# Side-chain swaps at a nanobody interface with ClpS

The target is ClpS from Bacteroidia, an adaptor of the ATP-dependent Clp protease, and the binder is a 123-residue nanobody.

Target sequence: MVSFSKRSEEHNREGNGNEVRTLTLHNDDINSFDHVIDVLCEVCQHDAIQAEQCAFLTHYTGSCQIKLGNMDDLILLKEQLSEQRLLVTID

Starting design: EVQLVESGGGLVQPGGSLTLSCAASGFTVSSSYMAWYRQAPGKKRELVAYIFNTGNAYYMDSVKGRFTISRDNAKNSVYLQMNSLRAEDTAVYYCAKIDGSAPMGREEDFIYWGQGTLVTVSS

A model of the two together, with the target as the first chain:
């Protein structure tokens, strides 16, 4: 019986009222609608409608907020998205 | 041999309505990203409405609630219903086929354009 519950108790991520961060996708001259949509579905678990909306907004307004979460989770997503050549920032 | 033929433009009074049509050949509209753009005198061509290959439509703020993009897959055609027309809607309207594999930042370099149809809104 491995006690994962004790590790969960010590893993307090309630930080401090500012834990909700924003992952933002930015427009670029490299990526296509097809690629951005596919990557958002695969990496961010967007459904097709969310991915279309994000790709459209990114292209025509310059950026789109694609995920909310804590810093640790968003850093992992940022690394995966950057490997697919998407331009992303965490705020 | 992609071809796009727009029709339905004309002179209309403010508050009036027009329906633009775009007959497509050389590709299947239902599997394509399609759009309407417009170019007013002395201005750059600008997006009006966009329809994804899924059938979902998106609009610029200046036309939301007044314009509706749609398609008829059996006729391989795209339409723009324009209601509550205003003087600032005066422009040449272009049907566009968007290459979904082209870079988004250079999308206009890979668009297939129709010849355009003139809409004049004047009292």
């Amino acid at each position: 019986m491995v006690s994962f519950s004790k590790r969960s108790e010590e893993h307090n991520r309630e930080g401090n009222g500012n834990e909700v961060r924003t992952l933002t996708l930015h427009n670029d001259d490299i990526n296509s609608f097809d690629h951005v949509i596919d990557v958002l579905c695969e990496v961010c678990q967007h459904d097709a409608i969310q991915a279309e909306q994000c790709a459209f907004l990114t292209h025509y307004t310059g950026s789109c907020q694609i995920k909310l979460g804590n810093m640790d989770d968003l850093i992992l997503l940022k690394e995966q998205l950057s490997e697919q050549r998407l331009l992303v920032t965490i705020d | 041999e992609v071809q796009l033929v727009e029709s339905g433009g004309g002179l209309v009074q403010p508050g009036g309505s027009l329906t633009l049509s775009c007959a497509a050949s050389g590709f299947t509209v239902s599997s394509s990203y399609m759009a309407w753009y417009r170019q007013a005198p002395g201005k750059k061509r600008e997006l009006v409405a966009y329809i994804f290959n899924t059938g979902n439509a998106y609009y610029m703020d200046s036309v939301k609630g007044r314009f509706t993009i749609s398609r008829d897959n059996a006729k391989n055609s795209v339409y723009l219903q324009m209601n509550s027309l205003r003087a600032e809607d005066t422009a040449v309207y272009y049907c566009a086929k968007i290459d979904g594999s082209a870079p988004m930042g250079r999308e206009e370099d890979f668009i297939y354009w129709g010849q355009g149809t003139l809409v004049t809104v004047s009292s």

All structures here are modelled, and all binding effects are predicted from them rather than measured. Numbering runs sequentially along each chain, without an antibody scheme.

The starting design, the first baseline, sits against a helical face of ClpS. In its CDR2 loop, Y50 and F52 cover target F33 and F56, while T54, N56 and Y58 hydrogen-bond to target E52. CDR1 reaches target D34, and CDR3 follows the target loop from D28 to S32 while also meeting target H59 and Y60.

## M104E

Binder M104 lies against target S32, F33, V36 and H59, its backbone bonded to target N31. Put simply, glutamate here is predicted to make the binder stick less tightly.

The mutant cannot be placed reliably. A charge probably suits this partly nonpolar site poorly, and methionine stays.

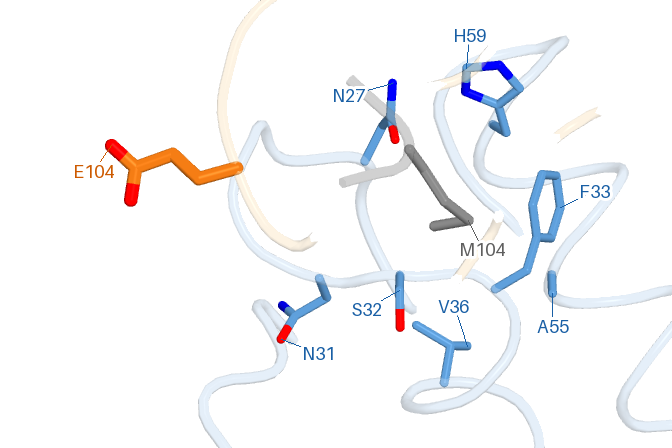
M104E laid onto the earlier pose, with the old side chain gray, the new one orange and target residues, including F33, V36 and H59, blue. These views use one predicted model apiece and draw its polar contacts as dashes; a bond that most other predictions lack is treated as absent in the text.

## Y33W, S101H and A102Y

Binder Y33 rests on target F33 and hydrogen-bonds to target D34, while binder S101 and A102 graze the surface around target S32. Against ClpS, the modelled triple mutant performs worse than the baseline.

No dependable pose emerges, and the swaps are dropped. Larger side chains may crowd the interface, but none can be blamed individually.

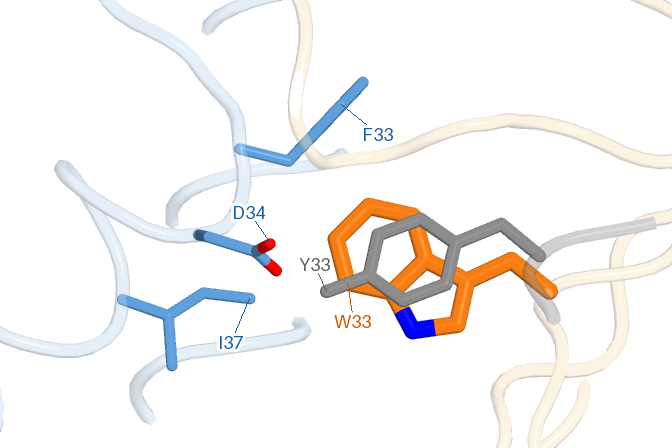
Y33W with target F33, D34 and I37.

## R106S

Binder R106 only brushes target D29. Were the binder to take on R106S, the expected result would be essentially no change in binding.

Serine finds no lasting partner, and the backbone bond of binder G105 shifts from target D28 to D29. The arginine seems to contribute little, and the baseline stands.

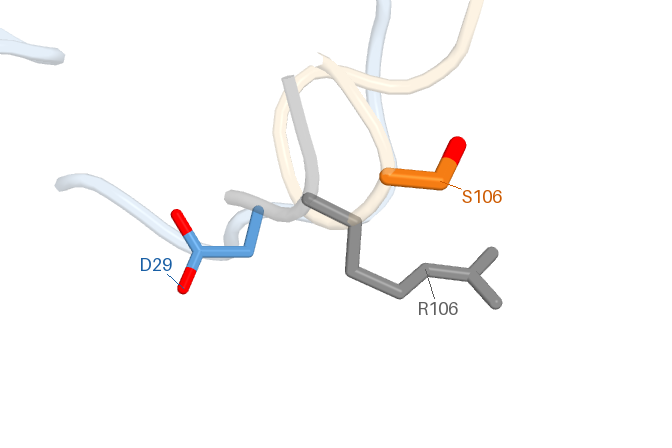
R106S beside target D29.

## N53K

Binder N53, in CDR2, makes glancing contact with target E52. The N53K mutant's predicted binding outperforms the baseline, and the swap is carried forward.

Lysine forms a salt bridge with target D34. A long, positive side chain suits this acidic neighbourhood, apparently enough to outweigh the hydrogen bonds that binder N56 and Y58 lose with target E52.

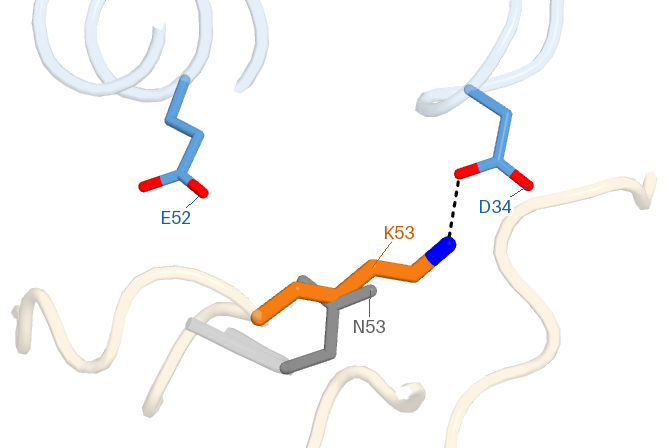
N53K with target D34 and E52.

## Y33E

Binder Y33 now touches target F33 and I37 and hydrogen-bonds to target D34. The prediction flags Y33E as possibly neutral for affinity.

Glutamate makes no steady contact, and the bridge from binder K53 to target D34 disappears. The contacts do not explain why these losses cost so little. Tyrosine remains.

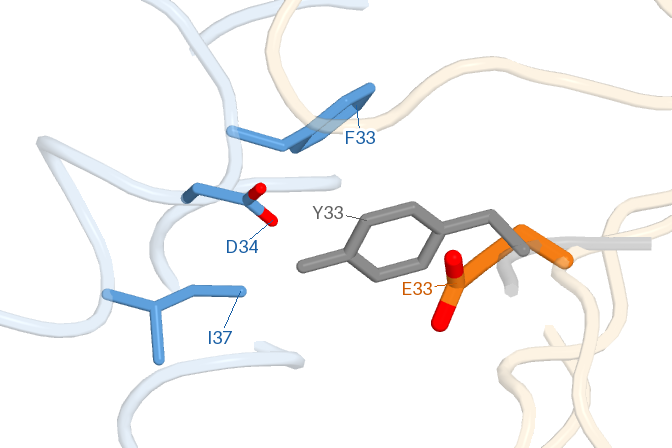
Y33E with target F33, D34 and I37.

## G100D

Binder G100, in CDR3, bonds through its backbone to target S32, F33 and D34. In short, G100D is predicted to tighten the binder's hold, and it joins the baseline.

Aspartate gives up those bonds and sits near target D34, where like charges should repel. Adjustments elsewhere may compensate: binder F52 gains contact with target I37, and binder N56 regains its bond to target E52.

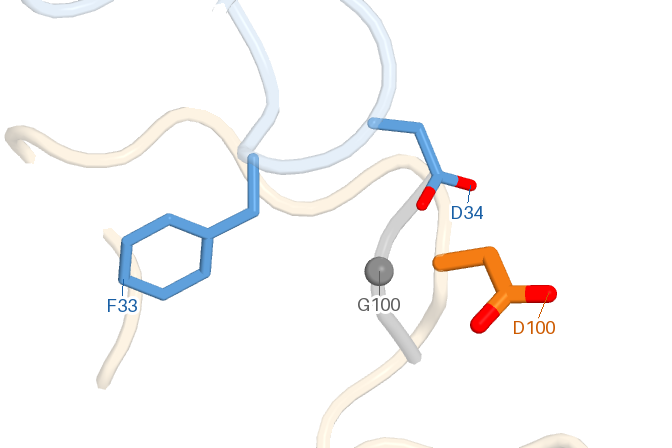
G100D with target F33 and D34.

## F52Y, M104Y and E107S

Binder F52 spans target F33, I37, E52 and F56. Binder M104 nestles among target F33, V36, A55 and H59, and binder E107 hydrogen-bonds to target H59 and Y60. Against the target, the combined mutant is computed to fare worse than the baseline.

Binder Y52 leaves target F33 and I37, binder Y104 reaches the backbone of target H26, and binder S107 bonds to target H59 but not Y60. The losses may outweigh the new contacts, though the swaps cannot be separated. None is kept.

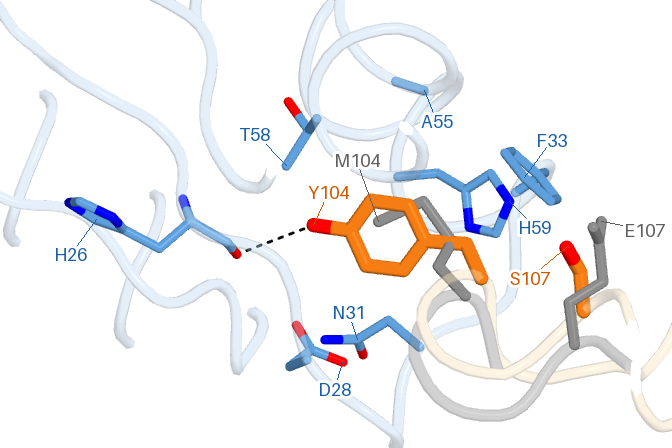
M104Y and E107S with target residues including H26, F33 and H59.

## Y33R, F52L and A102T

Binder Y33 and F52 both lean on target F33, which binder A102 merely skims. Were the binder to adopt these three swaps, the predicted result would be a large loss of binding.

The mutant's placement is uncertain, and it is set aside. Removing two rings could strip away much of the packing, but no single cause is isolated.

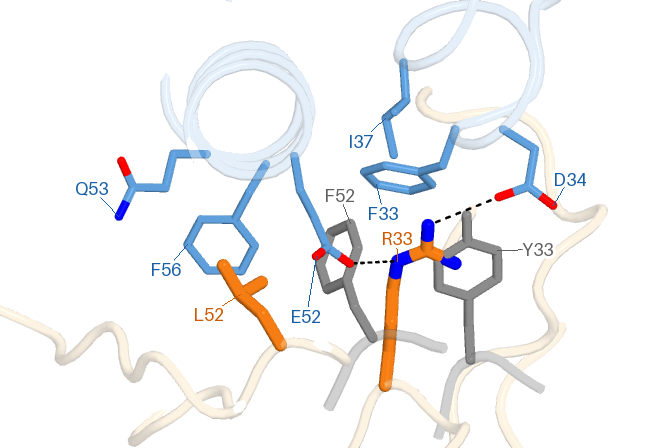
Y33R and F52L with target F33, D34, I37, E52, Q53 and F56.

## F52N

This swap changes only binder F52, whose ring lies across target F33, I37, E52 and F56. The mutant's computed binding falls far below the baseline.

No trustworthy pose is found. Small, polar asparagine probably cannot replace a phenyl ring on this largely hydrophobic patch, and phenylalanine stays.

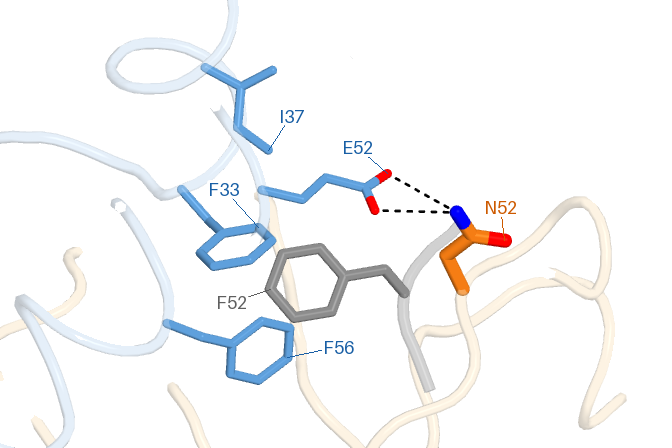
F52N with target F33, I37, E52 and F56.

## Y50I

Binder Y50, in CDR2, meets the rings of target F33, F56 and Y60. The prediction flags Y50I as a possible affinity gain, and the mutant becomes the baseline.

Isoleucine keeps contact with target F33 and F56, while binder E107 now rests against target Y60. A compact hydrophobic side chain may let its neighbours settle more closely.

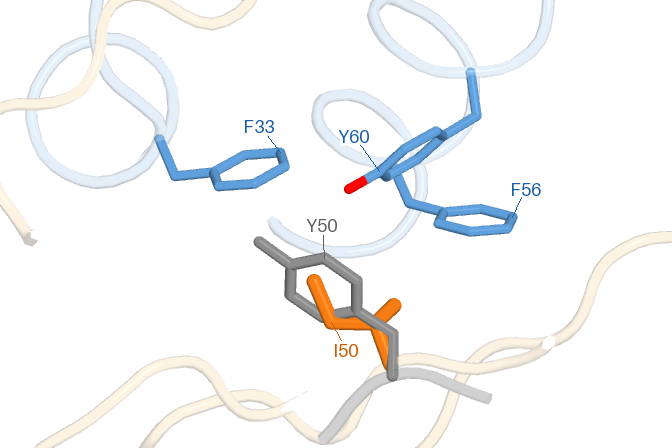
Y50I with target F33, F56 and Y60.

## D100G

Binder D100 sits near the like charge of target D34. Simply stated, returning it to glycine is predicted to loosen binding.

Glycine recovers its backbone bonds to target F33 and D34, but binder Y33 and I50 both slip off target F33. That packing may matter more here than the bonds, and aspartate is retained.

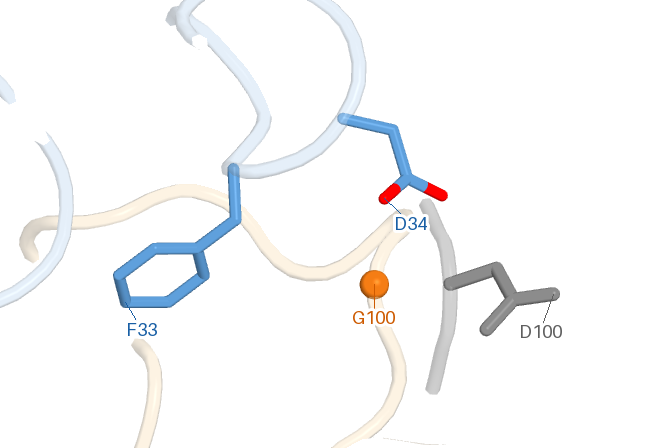
D100G with target F33 and D34.

## E107P

Binder E107, in CDR3, both touches and hydrogen-bonds to target H59 and Y60. Against ClpS, the E107P mutant is expected to perform worse than the baseline.

Proline touches only target H59, and the bond from binder framework residue Y37 to target Y60 also goes. Losing the acidic group and its polar network is a plausible cost in this setting. The baseline is unchanged.

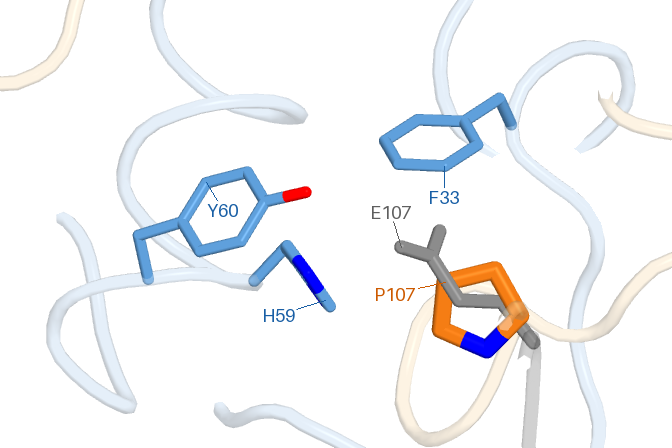
E107P with target F33, H59 and Y60.

## Y33V

Binder Y33 lies against target F33 and D34, hydrogen-bonding to the latter. Were valine to replace it, a large loss of binding would be expected.

The mutant has no reliable pose and is not kept. Loss of the ring is an incomplete explanation, since glutamate is tolerated in an earlier baseline. Valine's branched shape or the intervening swaps may matter.

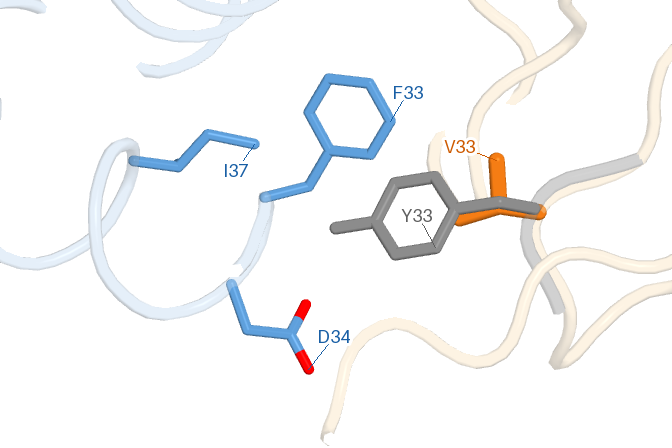
Y33V laid onto the earlier pose, with target F33, D34 and I37.

## M104E alongside I50, K53 and D100

In this baseline, binder M104 again contacts target S32, F33, V36 and H59. The M104E mutant's modelled binding underperforms the baseline.

Glutamate leaves the methionine's site to touch target I30 and form a salt bridge with target R85, while binder P103 and G105 lose contacts with the target loop. The ion pair apparently cannot repay the disruption of CDR3, so methionine stays.

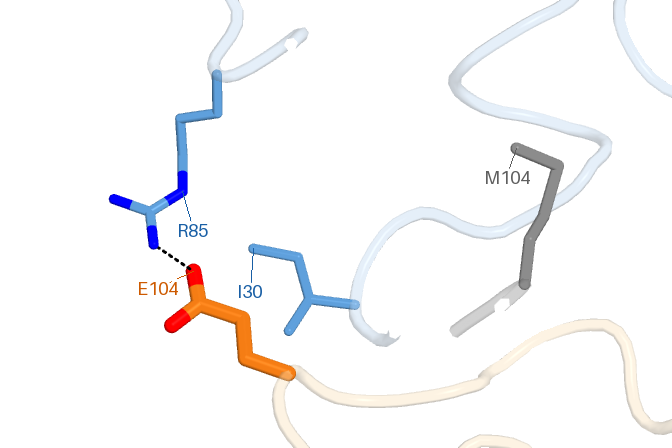
M104E with the old binder laid onto the new pose, showing target I30 and R85.

## E107H

Binder E107 still holds target H59 and Y60 through packing and hydrogen bonds. The prediction flags E107H as a possible large affinity loss.

Histidine keeps both partners and adds target F33, but binder Y33, I50 and F52 all lose that ring. The missing charge or the rearranged packing may be responsible, so preserving hydrogen bonds seems insufficient. The swap is dropped.

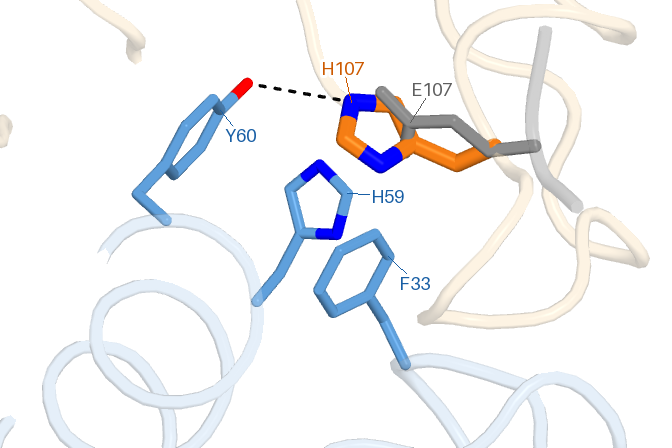
E107H with target F33, H59 and Y60.

## N56Y, D100G and E107P

Binder N56 hydrogen-bonds to target E52, binder D100 lies near target D34, and binder E107 engages target H59 and Y60. Put simply, the three swaps together are predicted to make the binder stick more tightly, and all are kept.

Binder Y56 lies on target I49 and Q53, binder G100 bonds to the backbone of target F33 and D34, and binder P107 meets target F33 and H59. Binder Y33 moves over to target E52 and F56. Since D100G and E107P each fare worse alone, either the new tyrosine outweighs them or the swaps cooperate in a shifted fit. Without a mutant carrying N56Y alone, the question stays open.

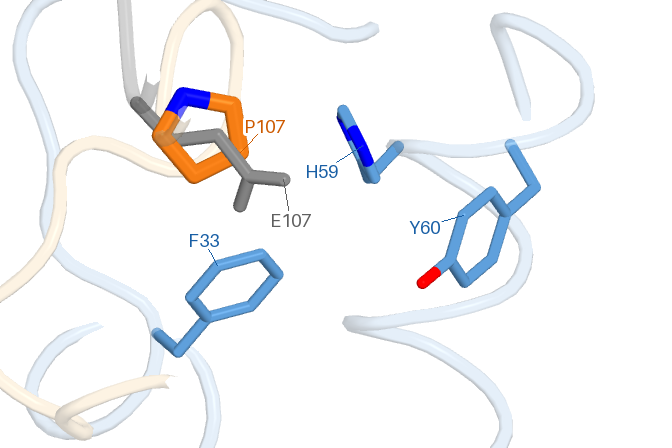
The E107P swap of the triple mutant, with target F33, H59 and Y60.

## The resulting design

This last mutant ranks best overall, with predicted binding far better than the start and a confidently modelled interface. It carries Y50I, N53K, N56Y and E107P, with the original glycine at position 100.

Final sequence: EVQLVESGGGLVQPGGSLTLSCAASGFTVSSSYMAWYRQAPGKKRELVAIIFKTGYAYYMDSVKGRFTISRDNAKNSVYLQMNSLRAEDTAVYYCAKIDGSAPMGRPEDFIYWGQGTLVTVSS

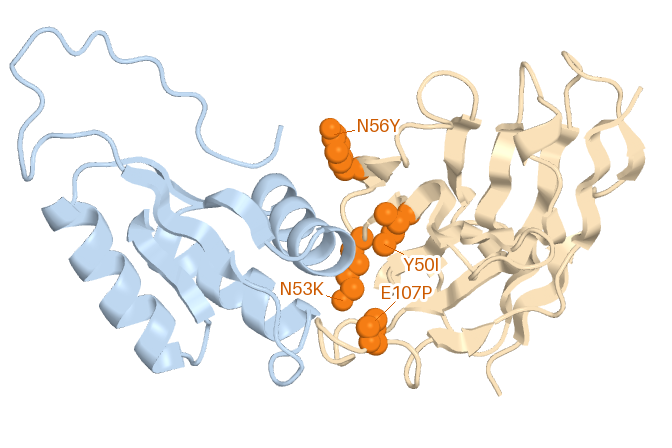
The final complex, with the target pale blue, the binder pale orange and side chains that differ from the start as orange spheres.

## What ClpS wants from a binder

The predictions favor hydrophobic cover for the helical face around target F33 and F56. On the binder, this means a compact nonpolar residue at 50, phenylalanine at 52 and methionine at 104, reaching among target F33, V36 and H59. They also favor lysine at binder position 53, within reach of target D34, while CDR3 backbone bonds hold the target loop.

Other binder preferences depend on context. Aspartate at 100 and glutamate at 107 are favored when changed singly, yet glycine and proline there, joined by tyrosine at 56, give the best predicted binding. Position 106 tolerates serine.

The predictions argue against glutamate at binder position 104, asparagine at 52, valine at 33 and histidine at 107. They also argue for judging swaps in combination, because a side chain disfavored alone can belong to the best modelled interface.